Target, single-strand DNA-binding protein from Streptomyces: MAIDHRPLQLVGEVSARDGGPDLVRAVDGELELRFTLSIPRWRNARLDGRDYHRVVLRSPGTGDAAAYAAVLRPGQRLHVHGVWRTRVGLAGTVDELVVTRLWAPLPIPAGTPVRQPREGDLL

Starting minibinder: SIPKFLEKLYNIKKGEVVKVDYLNVILEVKATKITDKDIELEIKIKDQTYNFTIEKDKFKKEILDVLDAAVAQYLNQ

Structure prediction before any mutation:
Amino acid sequence: MAIDHRPLQLVGEVSARDGGPDLVRAVDGELELRFTLSIPRWRNARLDGRDYHRVVLRSPGTGDAAAYAAVLRPGQRLHVHGVWRTRVGLAGTVDELVVTRLWAPLPIPAGTPVRQPREGDLL
Amino acid sequence: SIPKFLEKLYNIKKGEVVKVDYLNVILEVKATKITDKDIELEIKIKDQTYNFTIEKDKFKKEILDVLDAAVAQYLNQ
Repeated sequence: MAIDHRPLQLVGEVSARDGGPDLVRAVDGELELRFTLSIPRWRNARLDGRDYHRVVLRSPGTGDAAAYAAVLRPGQRLHVHGVWRTRVGLAGTVDELVVTRLWAPLPIPAGTPVRQPREGDLL
Repeated sequence: SIPKFLEKLYNIKKGEVVKVDYLNVILEVKATKITDKDIELEIKIKDQTYNFTIEKDKFKKEILDVLDAAVAQYLNQ
């Protein structure tokens, strides 16, 4: 059995990669805010690039996912804690950190109206 | 406007320690060496110490990435 040593916590900034934060209704009816975090990579005490991780904030209906969809933008710095999952979609598999806790080091601006979610992959 | 902690970091002097409450973690950021090209930082979180080097002309651009990395290293140990 392989042990997964990926970090359970990520600290970085929301990326414009993959079109930025995307609000999706999953097949089970819950909302998912899907986004990419850009994480600085350090080598020999110096910045050596960035790693990118898919992150998902799930909630029922009008919960946290919808609220954050109104306010999260590329450039927003976040600390997230969660559990890794593999989601199977039409284009293949996606490894994602499913958020259990989320913090921001700087205030998140007041939101705009909640976006309408798009329908997500069945798998 | 620029947060006060960030203004202090932008103007950090050799040997100066700037305390920052960042992501509910208290970081003590110290500039241990400033050369013609680089600023060397020692960041303490409780009993742990992390070292970073930033090119002077990239300092304002990269300092938040340094804080993110220090917090991440501390939290994931």

All structures and outcomes described here were predicted by computation, and none was measured experimentally.

## Design 1

The binder received Ile43→Val in strand 3 and Val66→Ala in helix 2. Ile43 had no stable target contact, while Val66 lay against target Trp42. Predicted binding was tighter than for the starting design, and both substitutions were kept.

Ala66 still met Trp42, which gained contact with binder Ile54 and a backbone hydrogen bond from binder Asp65. Binder Leu75 also hydrogen-bonded to target Gln9. The smaller alanine may have let the helix settle closer, although its effect was not isolated.

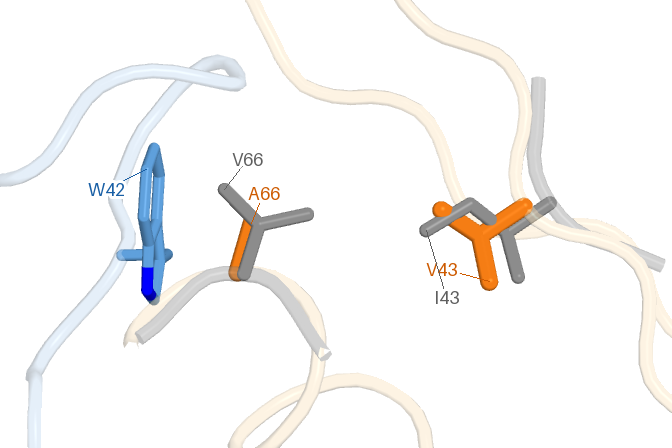
Val66→Ala and Ile43→Val with target Trp42, showing old side chains in gray, new ones in orange and target residues in blue. Here and below, any dashes link polar atoms that lie close in one sampled model; the text goes by what most predictions agree on, which may be fewer bonds.

## Design 2

Tyr22→Phe changed a strand 1 residue that grazed target Arg77. Asp65→Leu changed a helix 2 residue that formed salt bridges with target Arg50 and Arg77 and met Pro40 and Trp42. Predicted engagement fell sharply relative to the best design so far.

The binder could not be placed reliably. Leucine cannot pair with arginines, making the lost charge a plausible cause.

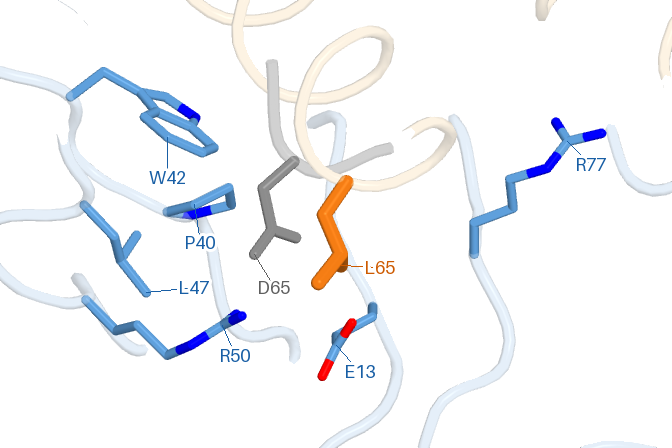
Asp65→Leu with target Glu13, Pro40, Trp42, Arg50 and Arg77.

## Design 3

Leu23→Phe altered a binder loop residue that skimmed the target around His79 and Trp103, and Ile54→Val shortened a strand 4 residue touching target Trp42. With both applied, binding was expected to stay about the same, and neither was kept.

Phe23 nestled against that patch and reached target Ala104 and Pro105, while Val54 still touched Trp42. The added contact brought no evident net benefit.

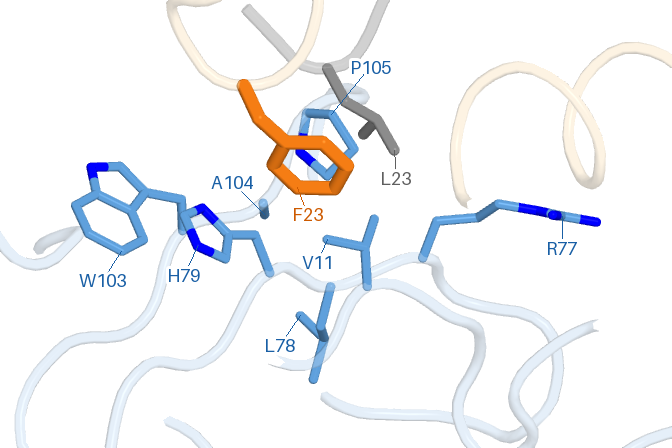
Leu23→Phe with target Val11, Arg77, His79, Trp103 and Pro105.

## Design 4

Glu55→Trp replaced a strand 4 residue at the fringe of target Arg46, and Ala72→Asp a helix 2 residue resting on target Val11. The variant was predicted to bind far less tightly than the best design so far.

Trp55 lay against Arg46, but Asp72 hardly reached Val11, and binder Leu75 and Asn76 lost interactions with target Gln9. A carboxylate probably suited the nonpolar valine poorly.

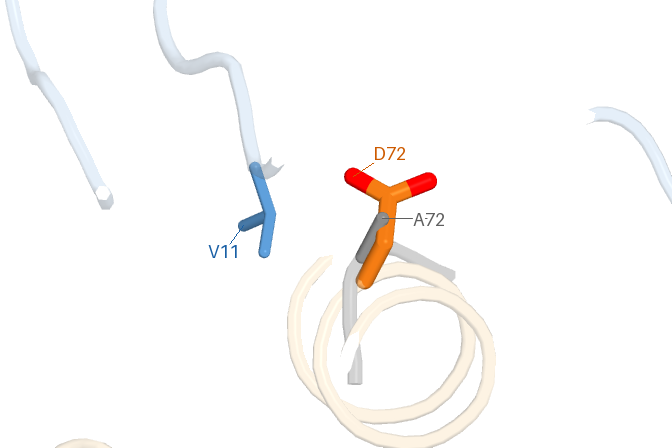
Ala72→Asp with target Val11.

## Design 5

This design combined Phe52→Leu in strand 4 with Leu64→Asn and Ala66→Gly in helix 2. Phe52 and Ala66 had flanked target Trp42, and Leu64 had touched target Arg77. The predicted outcome was looser binding.

Leu52 and Asn64 retained their partners, but Gly66 only brushed Trp42. Reduced nonpolar cover of the tryptophan and glycine's low helix propensity may both have contributed.

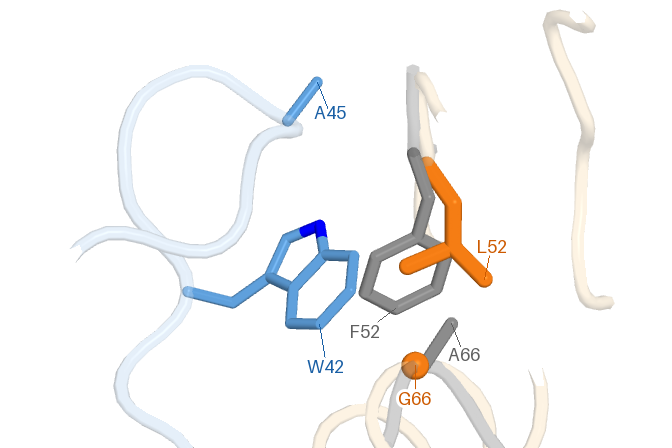
Phe52→Leu and Ala66→Gly with target Trp42 and Ala45.

## Design 6

The substitutions were Asp38→Tyr in strand 3, Thr53→Ile in strand 4 and Glu62→Pro in helix 2. Asp38 had formed a salt bridge with target Arg46, Thr53 a backbone hydrogen bond with target Ala45, and Glu62 a contact with target Leu47. Modelled engagement weakened.

Ile53 preserved the backbone bond, but the salt bridge and Leu47 contact disappeared. These losses, perhaps with helix strain from proline, apparently outweighed a new salt bridge between binder Lys61 and target Glu13.

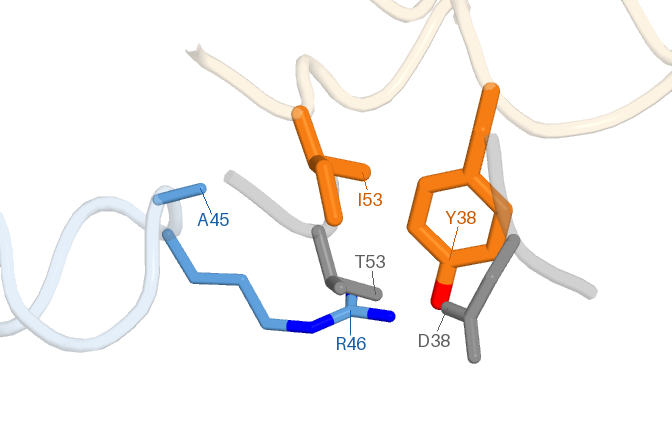
Thr53→Ile and Asp38→Tyr with target Ala45 and Arg46.

## Design 7

Strand 4 received Phe52→Tyr, Ile54→Gln and Glu55→Leu. Phe52 and Ile54 had touched target Trp42, while Glu55 had grazed target Arg46. With these applied, binding was expected to weaken greatly.

Tyr52 and Gln54 still met Trp42, and Leu55 had no stable partner. The contacts hardly explained so large a drop, although polar groups beside the tryptophan may have been costly to bury.

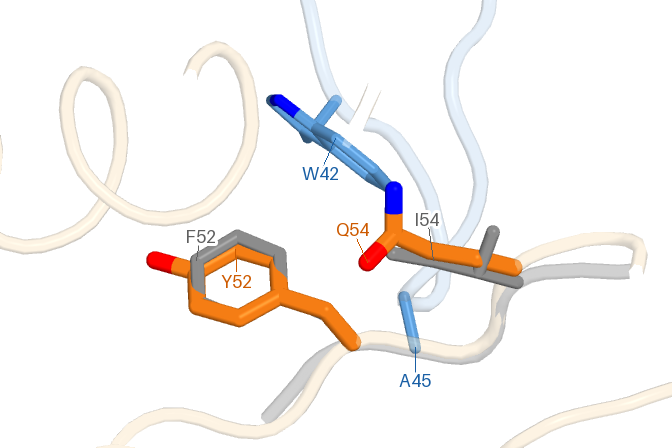
Phe52→Tyr and Ile54→Gln with target Trp42 and Ala45.

## Design 8

Leu23→Phe, in the loop skimming target His79 and Trp103, was paired with Asp68→Ala and Leu75→Met in helix 2. Asp68 had touched target Val11 and formed a salt bridge with Arg77; Leu75 had met target Gln9 and His79. The variant was predicted to bind more tightly than the best design so far, and all three were carried forward.

Phe23 again spread across its patch, Ala68 retained Val11 without the salt bridge, and Met75 stayed against Gln9 and His79. Binder Asn76 gained a hydrogen bond to the backbone of target Leu8. Since Phe23 had brought no net gain in design 3, the helix substitutions probably mattered, perhaps by removing charge beside Val11.

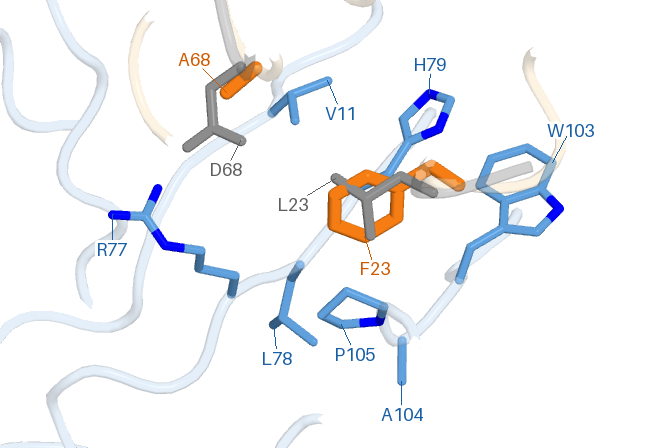
Leu23→Phe and Asp68→Ala with target Val11, Arg77, His79 and Trp103.

## Design 9

Phe23→Leu reverted the loop residue covering the target's His79 and Trp103 patch, and Ala66→Leu enlarged a helix residue facing target Trp42. The prediction was looser binding than for design 8, now the best design so far.

Leu23 covered less of the patch, and Leu66 remained against Trp42, where its bulk may have hindered close approach.

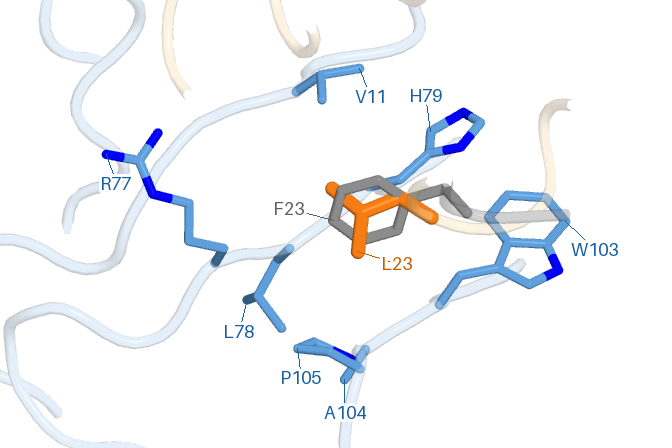
Phe23→Leu with target Val11, His79, Trp103 and Pro105.

## Design 10

Phe23→Leu was combined with Asn24→Glu in the same loop and Ala72→Thr in helix 2. Phe23 had covered the target's His79 patch, Asn24 had brushed target Trp103, and Ala72 had rested on target Val11. Predicted engagement dropped steeply.

Leu23 retained only His79, Glu24 grazed target Arg101 and Trp103, and Thr72 scarcely met Val11. A branched, polar residue at position 72 may have disturbed the seating of the helix.

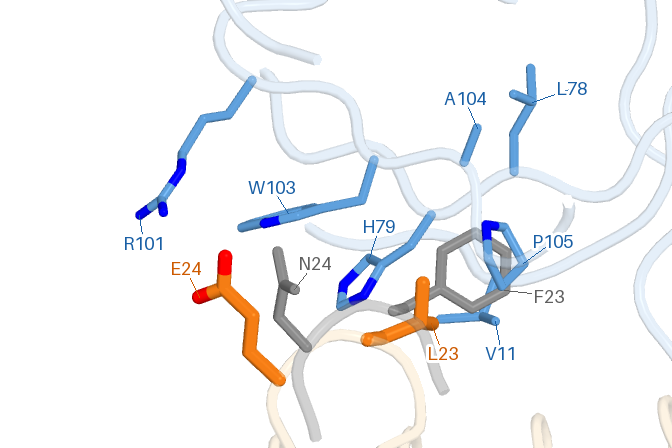
Phe23→Leu and Asn24→Glu with target His79, Arg101 and Trp103.

## Design 11

Phe23→Thr, Ala66→Trp and Ala72→Met changed binder residues facing the target's His79 patch, Trp42 and Val11, respectively. With these applied, binding was expected to be much weaker.

No dependable binding arrangement emerged. Enlarging both alanines plausibly crowded the helix off the target.

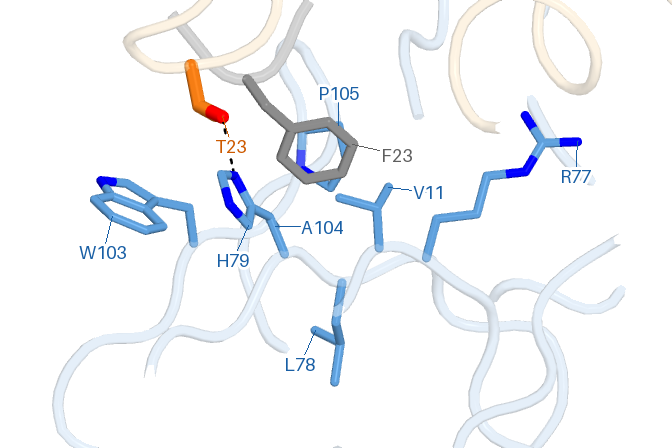
Phe23→Thr with target Val11, His79, Trp103 and Pro105.

## Design 12

Helix 2 received Asp65→Glu and Asn76→Gly. Asp65 had bridged target Arg50 and Arg77, while Asn76 had hydrogen-bonded to the backbone of target Leu8 and Gln9. The variant was predicted to bind far less tightly.

Its position on the target was uncertain. Glutamate conserved the charge but may have been too long for the site, and glycine lacked asparagine's hydrogen-bonding amide.

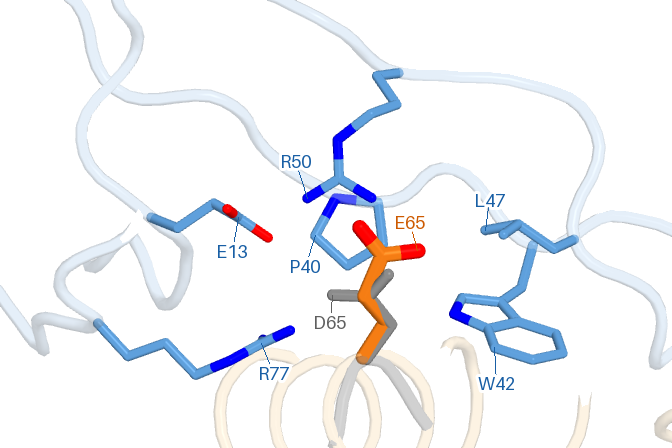
Asp65→Glu, laid onto the earlier design's pose, with target Glu13, Trp42, Arg50 and Arg77.

## Design 13

Ala66→Pro and Ala69→Ile replaced helix 2 residues lying against target Trp42. The computed outcome was much looser binding.

Both still touched Trp42, and Ile69 reached target Pro40, but binder Asp65 lost its hydrogen bond to the Trp42 backbone. Proline may have distorted the helix, or isoleucine displaced it.

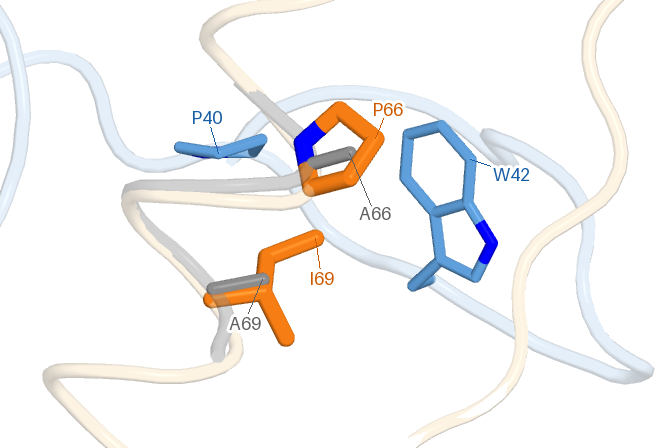
Ala69→Ile and Ala66→Pro with target Pro40 and Trp42.

## Design 14

Asn24→Glu altered the loop residue brushing target Trp103, and Phe52→Leu the strand residue against target Trp42. Predicted engagement declined.

Glu24 gained a salt bridge with target Arg101 and a hydrogen bond to Trp103. Leu52 still met Trp42, but binder Asp65 lost its hydrogen bond there. As in design 5, leucine may have been a poorer partner for the indole ring.

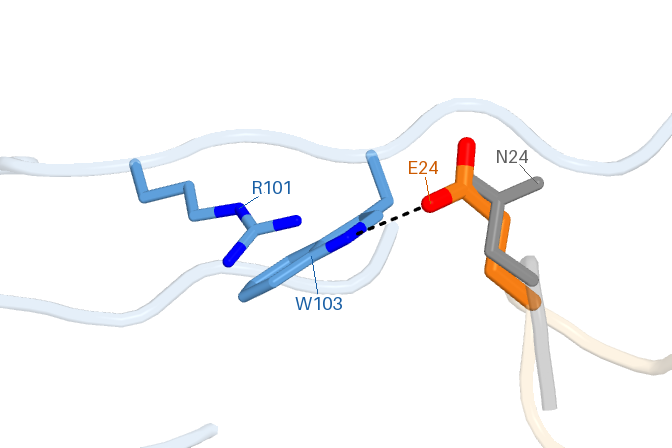
Asn24→Glu with target Arg101 and Trp103.

## Design 15

Pro3→Val changed a helix 1 residue without stable target contact. Ala66→Gly and Ala72→Tyr changed helix 2 residues touching target Trp42 and Val11, respectively. With these applied, binding was expected to weaken markedly.

Val3 remained unengaged, while Tyr72 reached target Pro7, Gln9, Leu10 and Val11. Gly66 only skimmed Trp42, and the hydrogen bond from binder Asp65 was lost. The large ring may have levered the helix out of position.

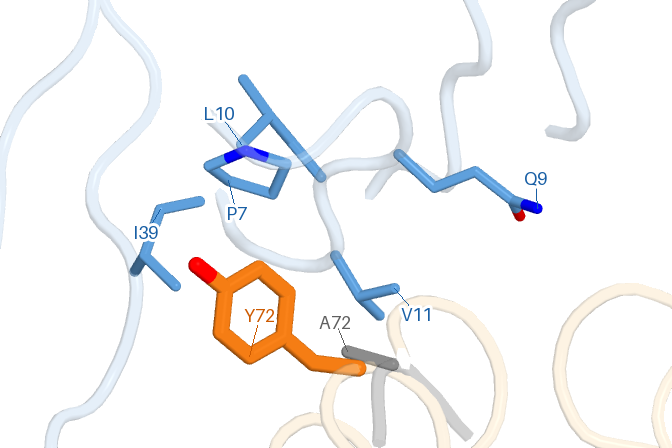
Ala72→Tyr with target Pro7, Gln9, Leu10 and Val11.

## Design 16

Thr53→Lys changed the strand 4 residue adjoining target Ala45 and Arg46, and Asn76→Ile the helix residue bonded to the backbone of target Leu8 and Gln9. The variant was predicted to bind far less tightly.

Lys53 kept the backbone bond to Ala45 but placed positive charge near Arg46. Ile76 lost stable target contact, and binder Phe23 left target Trp103 and Ala104. Repulsion and missing hydrogen bonds were both plausible causes.

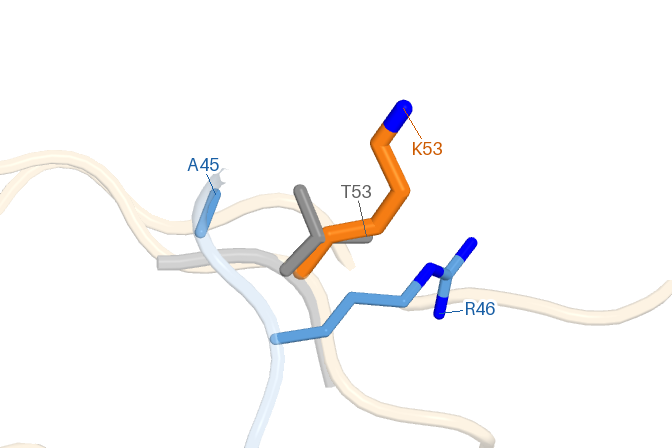
Thr53→Lys with target Ala45 and Arg46.

## Design 17

Phe23→Gly removed the ring covering the target's His79 and Trp103 patch, and Lys61→Arg changed a helix 2 residue without stable target contact. Predicted binding was on par with the best design so far, and neither was kept.

Gly23 only grazed target Pro105, and Arg61 stayed unengaged. Binder Phe5 gained contact with target Leu106 and Pro107, and binder Tyr22 with target Val11, possibly compensating for the ring.

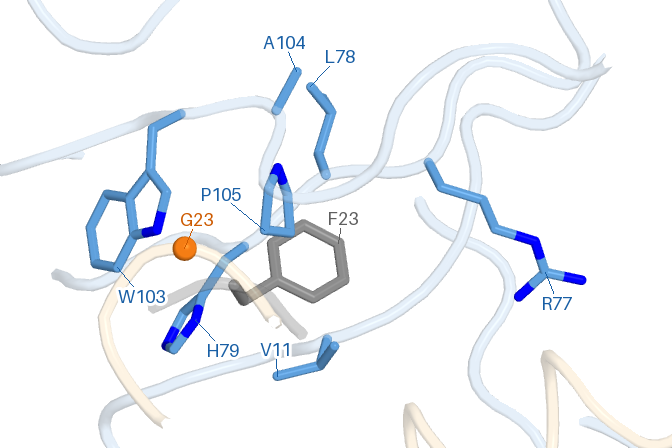
Phe23→Gly with target Val11, His79, Trp103 and Pro105.

## Design 18

Pro3→Glu replaced the unengaged helix 1 residue, and Asp38→Glu lengthened the strand 3 partner of target Arg46. Predicted engagement strengthened, and both were kept.

Glu38 preserved the salt bridge, and Glu3 lay against target Pro107. Binder Ser1 and Ile2 hydrogen-bonded to the backbone of target Pro105, and binder Leu6 met target Leu106, although Phe23 withdrew from target Val11, Arg77 and Leu78. Removing proline may have freed the binder's N-terminus to dock, but neither substitution was tested separately.

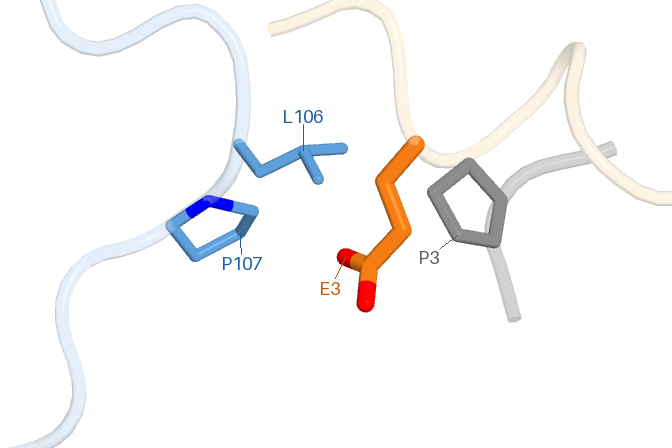
Pro3→Glu with target Leu106 and Pro107, the old binder laid onto the new pose.

## Overall best design

Design 18 was the best overall, with a confidently modelled interface and much tighter predicted binding than the start.

Final sequence: SIEKFLEKLYNIKKGEVVKVDYFNVILEVKATKITDKEIELEVKIKDQTYNFTIEKDKFKKEILDALAAAVAQYMNQ

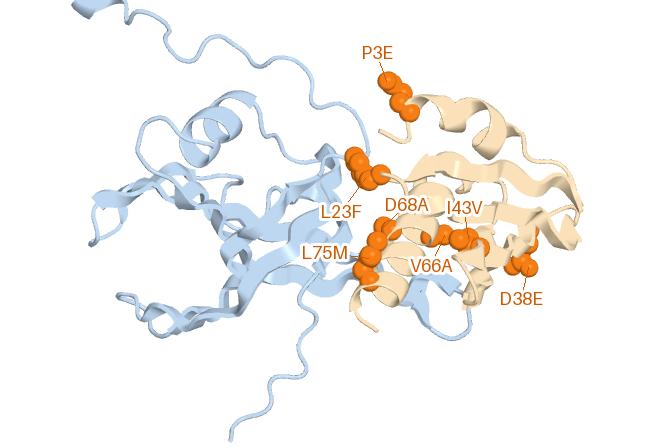
The final complex, with the target pale blue, the binder pale orange and side chains that differ from the start as orange spheres.

Because substitutions always came in groups, preferences at individual positions remained inferences. The predictions favored surrounding target Trp42 with nonpolar binder residues: Phe52, Ile54 and the small Ala66 and Ala69. Alanine was also favored at positions 68 and 72, facing target Val11. Acidic residues suited the target's arginines, with Asp65 at Arg50 and Arg77, and Glu38 at Arg46. Binder Thr53, Asn76 and the N-terminus supplied hydrogen bonds to the target backbone at Ala45, Leu8 and Gln9, and Pro105, respectively. Phe23 fitted against target Trp103 but appeared dispensable.

The predictions disfavored designs with bulky or polar residues at binder position 72, glycine or large residues at 66, proline at 62 or 66, positive charge beside target Arg46, or replacements for Phe52, Asp65 or Asn76.